# An antibody Fv against an anti-sigma factor antagonist

Our target is an anti-sigma factor antagonist from Actinomycetota: MFEIRAEPAGDGVVVVRPAGEVDLTVSRAFEQALLDLAGAHAAPRIIVDLEQLYFLDSSGVHALIRGYHAANQAGGSLVVRNATGVVARVLQITGVAEALGLTAVAETEEHRKGA

We start from this Fv, numbered sequentially along each chain: VH: EVKLEESGGGLVQPGGSMKLSCAASGFIFRIALIDWVRQSPEKGLEWVAEILGIGPSSAIHYAESVKGRFTVSRDDSKSSVYLQMNSLRAEDTGIYYCSGTNFSYWGQGTLVTVSA VL: QVVLTQSPGIMSASPGEKVTITCSASSSVSEMYWFQQKPGTSPKLWIYSTSNLASGVPARFRGSGSGTSYSLTISRMEAEDAATYYCQQKDGDSYTFGGGTKLEIK

Backbone model:
Amino acid sequence: MFEIRAEPAGDGVVVVRPAGEVDLTVSRAFEQALLDLAGAHAAPRIIVDLEQLYFLDSSGVHALIRGYHAANQAGGSLVVRNATGVVARVLQITGVAEALGLTAVAETEEHRKGA
Amino acid sequence: EVKLEESGGGLVQPGGSMKLSCAASGFIFRIALIDWVRQSPEKGLEWVAEILGIGPSSAIHYAESVKGRFTVSRDDSKSSVYLQMNSLRAEDTGIYYCSGTNFSYWGQGTLVTVSA
Amino acid sequence: QVVLTQSPGIMSASPGEKVTITCSASSSVSEMYWFQQKPGTSPKLWIYSTSNLASGVPARFRGSGSGTSYSLTISRMEAEDAATYYCQQKDGDSYTFGGGTKLEIK
């Protein structure tokens, strides 16, 4: 299913941990959670930790990018971390991985030796 | 530094077509969020269209008043967004702005006049 | 479609006066944006997410409101504040603007 948690991590950083699958049925809720965080504080620094997310489609990518723009409008930032598997591939194929701070993802496959 | 520059406006007859360009710099263009907004004395500011750009997965939305007549597109190699306007009407007359990042940045606008 | 009605349409204020511009929505909205525009220039984002001042906006400006009633307030009018102010909201995948309030200096 889909769950999302957000917790402060000190120094104005909020870590957001979506879990499960993000598709059209939940993408609005995912987007709204990111927008709420971006609007809650001046200069928000949002880290979206994707470790527990195992599916992401284009609607989820749009939600991430809208959150990115909301954070930047507020003088802050949004980056993603720990994308793996299908989620990492979607972010690479759509060409947004670098913009969202995930430039090291390609090296992660080499580390796993599985490919 | 972020910069947006509109071009392509001018005089056109009702029923005609026109293509506007929005050149964007200082953005990460692949994920740019660009909106077209027009302004006229009669209607003030009116949102026209939006593109959330991620290549082939771009999300595009239109105001009801232009849906079916206007098309937004992008060219990543030129860091540009376009507004193709067809079946133009007198009420489409106005200054057309492109705006970025939830309306945080605005170009200087380009004038479109639809007149017989 | 949500209709935004701004009040007043035109007003004047002397230097140092408190100014309040209102924006009423035809149905509840979650937040309001405000834009300032001077003649011959593009609109500028002034207030985002109801109460946050955009970069470079003087601290004398304040945004507030909820539901269907929002306002932009200037605590002490300055000559440079003379401009037209527009409110804006997002409804689903589309945006609407108010008709604008022209604020003049006396």

Every structure and outcome here comes from computer prediction, not from a laboratory measurement.

## Around the target's His69 and Arg66

We begin with heavy-chain L33H, in CDR-H1. Leu33 rests against the target's His69 and hydrogen-bonds to it through the backbone. The modelled interface deteriorates sharply, and the starting design remains our reference, the best so far. The variant has no reliable placement on the target, so we cannot read its contacts, but a polar ring may be a poor substitute for leucine's hydrophobic surface.

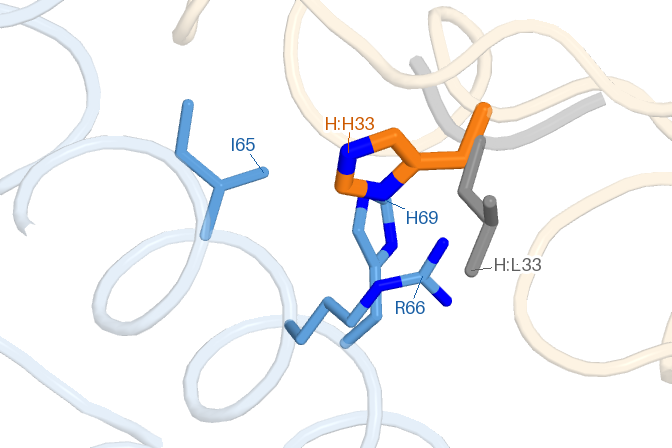
Heavy-chain L33H, laid onto the earlier pose near the target's Ile65, Arg66 and His69, with the old side chain gray, the new one orange and target residues blue. Here and below, any dashes link polar atoms that lie close in one sampled model; only those that persist from model to model count as bonds in the text.

Next comes light-chain K90Y, in CDR-L3, where Lys90 holds its positive charge close to that of the target's Arg66. The mutation is predicted to impair binding. Tyr90 only grazes Arg66, and light-chain Tyr33 loses its hydrogen bond and packing with the target's Gln73. Removing a repulsion seems not to repay that disturbance.

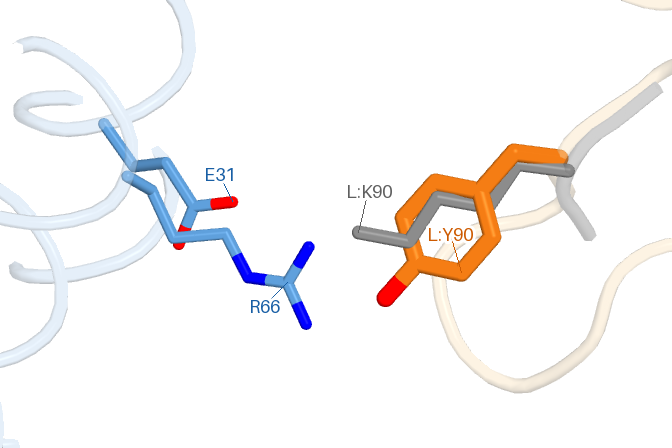
Light-chain K90Y beside the target's Glu31 and Arg66.

Now take heavy-chain E50D/A59N/T101L. In CDR-H2, Glu50 forms a salt bridge with the target's Arg66 and Ala59 touches its His62, while Thr101 of CDR-H3 lies against its His69. The modelled interaction gets much weaker, and no dependable pose emerges. A shorter acid might fall short of Arg66, but we cannot assign blame among the mutations.

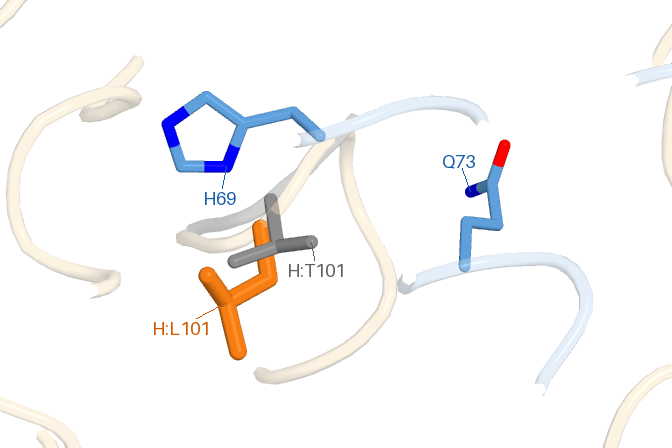
Heavy-chain T101L, laid onto the earlier pose near the target's His69 and Gln73.

## The CDR-H2 loop

Heavy-chain G55P puts a rigid proline in place of a glycine that has no lasting contact with the target. Predicted binding is about the same, so we keep the glycine. Pro55 makes no consistent contact either. Heavy-chain Ile54 gains packing with the target's Thr94, and heavy-chain Thr101 a hydrogen bond to its His69, without evident benefit.

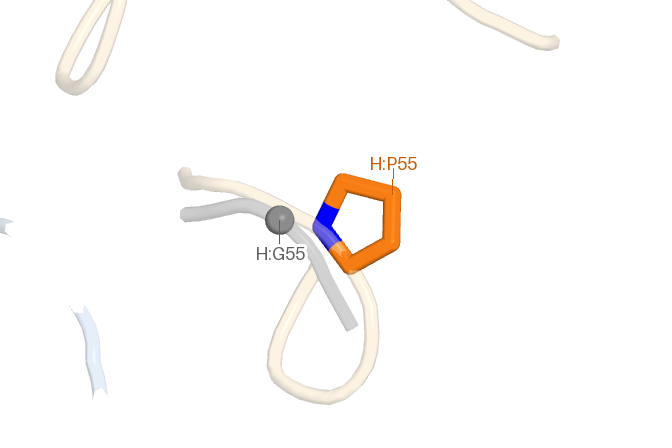
Heavy-chain G55P, with no target residue close enough to draw.

Further along, heavy-chain S58R replaces a serine that just brushes the target's His62. Here the modelled interface deteriorates. Arg58 makes the same marginal contact, so the contacts do not explain the loss.

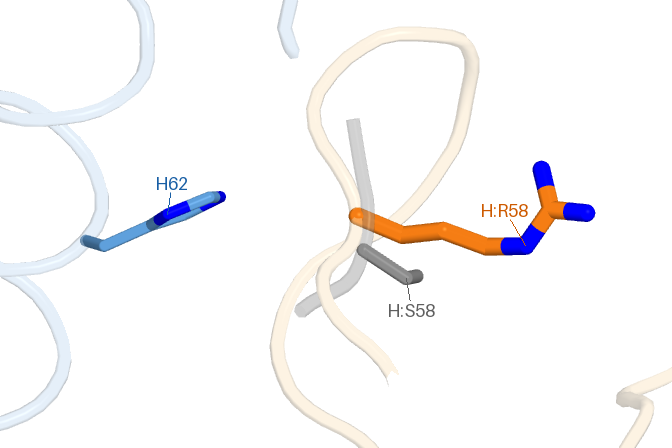
Heavy-chain S58R near the target's His62.

## Back beside the target's His69

Heavy-chain A32Q enlarges a CDR-H1 alanine that makes only glancing contact with the target's His69. This step is predicted to impair binding severely, and the complex can no longer be modelled with confidence. Ala32 lies between heavy-chain Ile31 and Leu33, whose backbones both hydrogen-bond to His69, so a longer side chain may distort a closely fitted stretch.

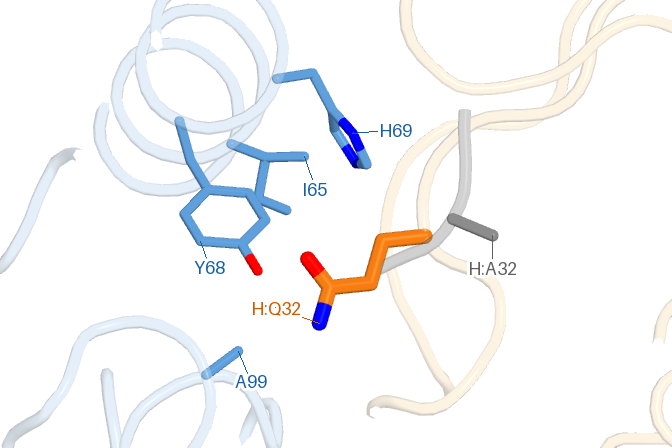
Heavy-chain A32Q with the target's Ile65, Tyr68, His69 and Ala99.

We then combine heavy-chain A32H/N102K with light-chain K90W. Ala32 and Lys90 sit as before, near the target's His69 and Arg66, and Asn102 of CDR-H3 makes a backbone hydrogen bond to its Gln73. The modelled interaction becomes far weaker, again without a trustworthy pose. The result echoes the earlier substitutions at heavy-chain 32 and light-chain 90, but isolates none of these mutations.

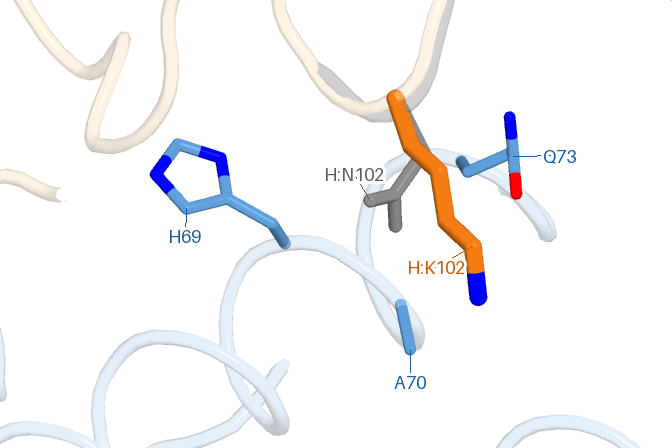
Heavy-chain N102K, laid onto the earlier pose near the target's His69, Ala70 and Gln73.

## The target's His62 and Ile65

Consider heavy-chain L52I/I54V together with light-chain S30K. Leu52 lies against the target's His62 and Ile65, Ile54 also touches Ile65, and Ser30 in CDR-L1 has no stable contact. The modelled interface improves, and this design becomes the reference.

Ile52 keeps the leucine's partners and adds the target's Arg66, Val54 shifts to its Thr94, and Lys30 skims its Gln32. Heavy-chain Thr101 gains a hydrogen bond to the target's His69, while light-chain Tyr33 stops packing against Gln73. The reshaped hydrophobic side chains may fit the helix better, though the credit belongs to the set.

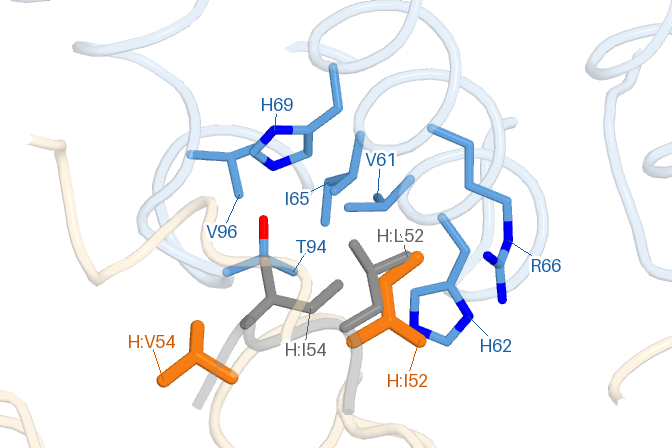
Heavy-chain L52I/I54V among target residues including His62, Ile65, Arg66 and Thr94.

On this reference we try heavy-chain A59D with light-chain K30G/Y95F. Ala59 now only grazes the target's His62, Lys30 lightly touches its Gln32, and Tyr95 of CDR-L3 hydrogen-bonds to its Arg66. The modelled interaction holds level, and the reference stays. Asp59 settles against His62, while Gly30 and Phe95 have no persistent contact. Either the lysine and the tyrosine hydroxyl contribute little here, or the aspartate offsets their loss.

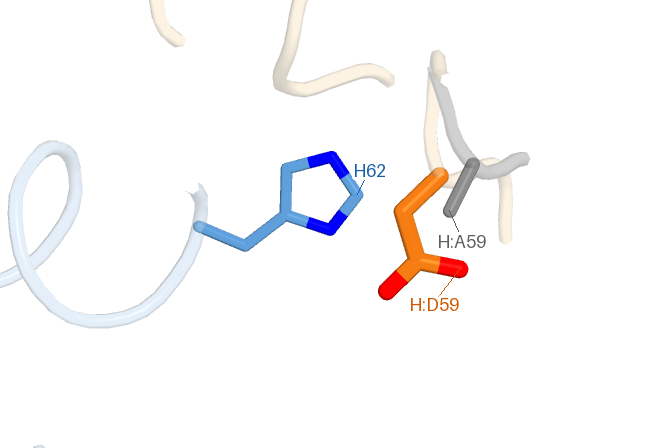
Heavy-chain A59D beside the target's His62.

Heavy-chain S57N alters a CDR-H2 serine whose backbone hydrogen-bonds to the target's His62. Predicted binding hardly moves, and we leave the mutation behind. Asn57 keeps that bond and reaches the target's Thr94, and light-chain Tyr33 regains its packing with Gln73. Because the bond uses the backbone, either small polar residue can plausibly supply it.

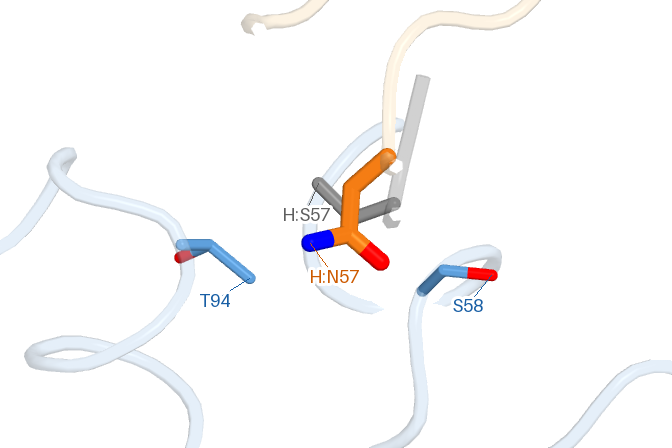
Heavy-chain S57N near the target's Ser58 and Thr94.

## Aromatic side chains along the target's helix

Heavy-chain N102W puts a large ring in place of the asparagine whose backbone bonds to the target's Gln73. The modelled interaction gets weaker. Yet Trp102 retains the bond and adds packing with the target's Leu35 and Arg66. The contacts give no clear reason, although fitting so much bulk into CDR-H3 may carry a cost.

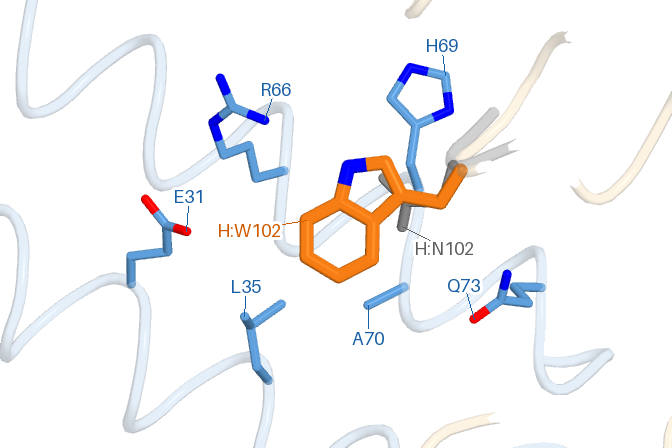
Heavy-chain N102W among target residues including Leu35, Arg66 and Gln73.

With heavy-chain A59Y we return to the alanine at the fringe of the target's His62. The modelled interface is essentially unchanged, so the reference stands. Tyr59 leans on His62, heavy-chain Val54 moves from the target's Thr94 to His62 and Ile65, and heavy-chain Pro56 picks up Thr94. Meanwhile heavy-chain Thr101 and Ser104 lose their hydrogen bonds to the target's His69 and Gln73. Gains and losses may simply cancel.

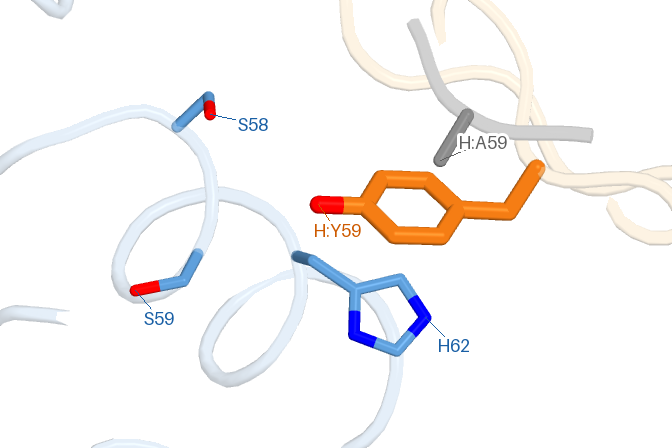
Heavy-chain A59Y near the target's Ser58, Ser59 and His62.

Now we pair heavy-chain I31F with light-chain K30Y/Y95D. Ile31 nestles among the target's Ile65, Tyr68, Ala99 and Leu100, with a backbone hydrogen bond to His69. Lys30 still skims the target's Gln32, and Tyr95 bonds to its Arg66. The combination is predicted to impair binding greatly, and the model finds no convincing arrangement. Phenylalanine may be too large for that hydrophobic hollow, but the light-chain mutations could also be responsible.

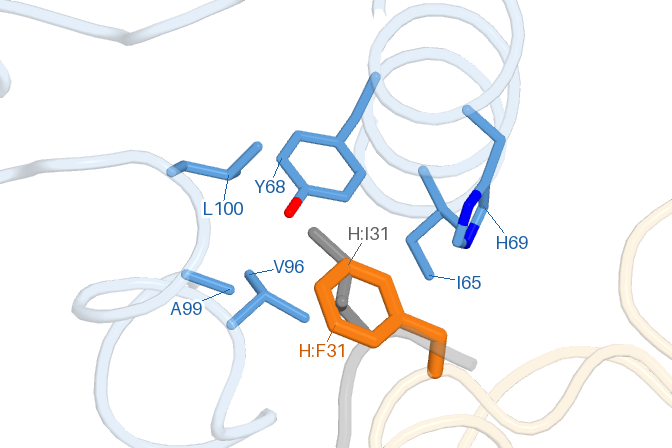
Heavy-chain I31F with the target's Ile65, Tyr68, His69, Val96, Ala99 and Leu100.

## Where CDR-H1 and CDR-H2 meet the target

Heavy-chain G53Q adds a side chain where the glycine makes faint contact with the target's His62 and Ile65. The modelled interaction gets stronger, and we carry Gln53 into a new reference.

The glutamine itself only brushes Ile65. However, heavy-chain Val54 leaves the target's Thr94 for Val61 and Ile65, and heavy-chain Pro56 takes up Thr94. Heavy-chain Ser104 loses its hydrogen bond to the target's Gln73, and light-chain Lys90 loses a salt bridge it had formed with the target's Glu31. The benefit is probably indirect, with a less flexible backbone reseating the loop. A59Y shifted the loop similarly with no net gain, so that explanation is tentative.

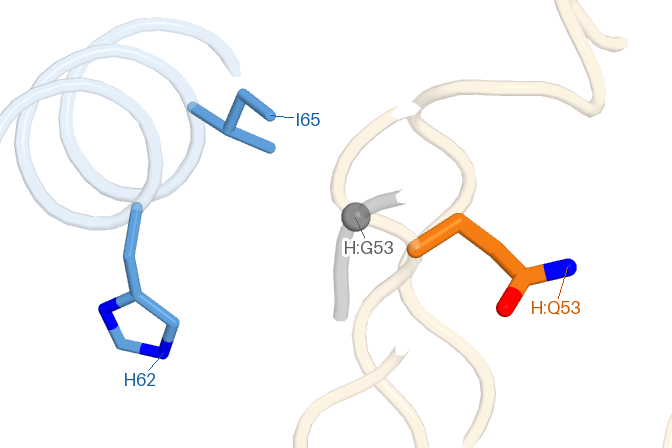
Heavy-chain G53Q beside the target's His62 and Ile65.

Heavy-chain L33Q revisits the leucine that lies against the target's His69 and bonds to it through the backbone. The modelled interface deteriorates badly. Gln33 keeps both contacts, and others appear: heavy-chain Asn102 gains a hydrogen bond to the target's Gln73, and light-chain Lys90 and Asp93 form salt bridges with its Glu31 and Arg66, respectively. But heavy-chain Thr101 no longer packs against His69. Taken with L33H, this suggests that the site needs hydrophobic packing which extra polar contacts cannot replace.

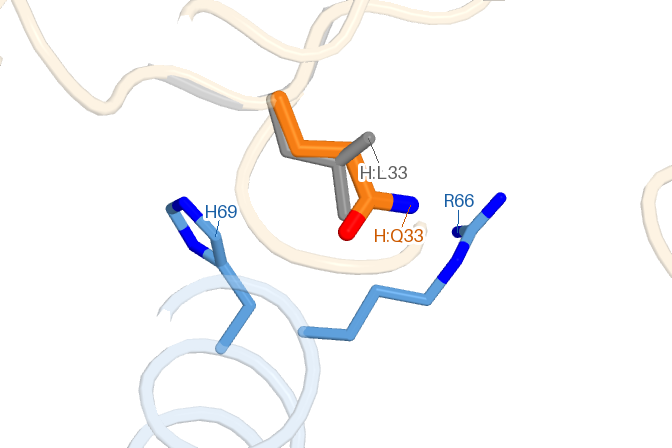
Heavy-chain L33Q with the target's Arg66 and His69.

We come again to heavy-chain G55P. In the current reference, Gly55 is just within reach of the target's Thr94 and Val96. The mutation is predicted to improve binding, and it joins the reference. Pro55 fits against both residues, while heavy-chain Pro56 gives up Thr94 and heavy-chain Ile31 gives up Val96. The same mutation was neutral in the starting design, so the intervening loop changes have probably brought the proline ring to a surface it can use.

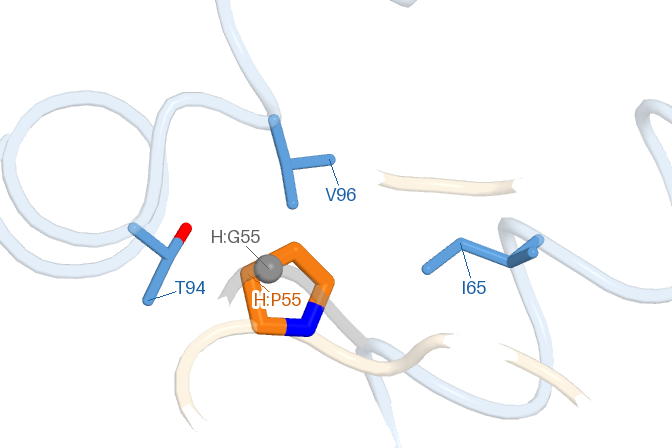
Heavy-chain G55P with the target's Ile65, Thr94 and Val96.

## What this target wants from a binder

The best design overall carries heavy-chain L52I/G53Q/I54V/G55P and light-chain S30K. Its modelled interface is confidently placed and far better than the starting one: VH: EVKLEESGGGLVQPGGSMKLSCAASGFIFRIALIDWVRQSPEKGLEWVAEIIQVPPSSAIHYAESVKGRFTVSRDDSKSSVYLQMNSLRAEDTGIYYCSGTNFSYWGQGTLVTVSA VL: QVVLTQSPGIMSASPGEKVTITCSASSSVKEMYWFQQKPGTSPKLWIYSTSNLASGVPARFRGSGSGTSYSLTISRMEAEDAATYYCQQKDGDSYTFGGGTKLEIK

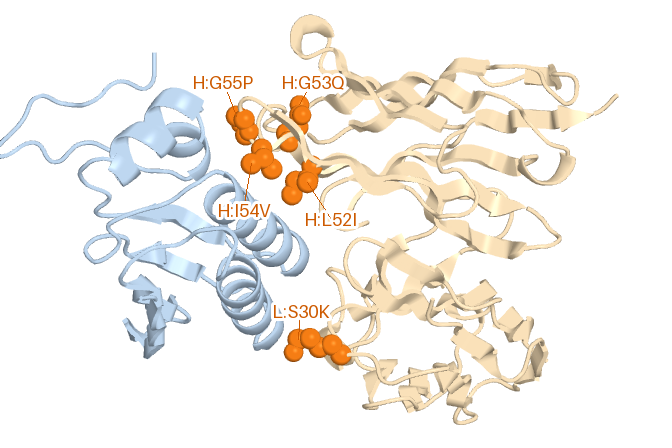
The final complex, with the target pale blue, the binder pale orange and side chains that differ from the start as orange spheres.

The predictions favor compact hydrophobic side chains along the target's helix from Val61 to His69 and the neighboring Thr94 to Ala99 patch. Heavy-chain Ile52 and Val54 cover the target's His62 and Ile65, and Pro55 meets its Thr94 and Val96, apparently helped by the surrounding loop, including Gln53. Heavy-chain Ile31 and Ile28 extend this surface to the target's Ala99, and heavy-chain Leu33 and Thr101 hold its His69.

Polar and charged partners surround that core, though their individual contributions are untested. Heavy-chain Glu50 pairs with the target's Arg66, heavy-chain Arg30 with its Glu98 and light-chain Lys30 with its Asp36. The target's Gln73 takes a backbone hydrogen bond from heavy-chain Asn102 and packing from light-chain Leu45 and Tyr48.

The predictions argue against polar replacements for heavy-chain Leu33, enlarging heavy-chain Ala32, tryptophan at heavy-chain 102, arginine at heavy-chain 58 and tyrosine at light-chain 90. Heavy-chain positions 57 and 59 appear more tolerant. Above all, they favor a well-seated hydrophobic loop over simply adding contacts, and they show that a mutation's value can change with its neighbors.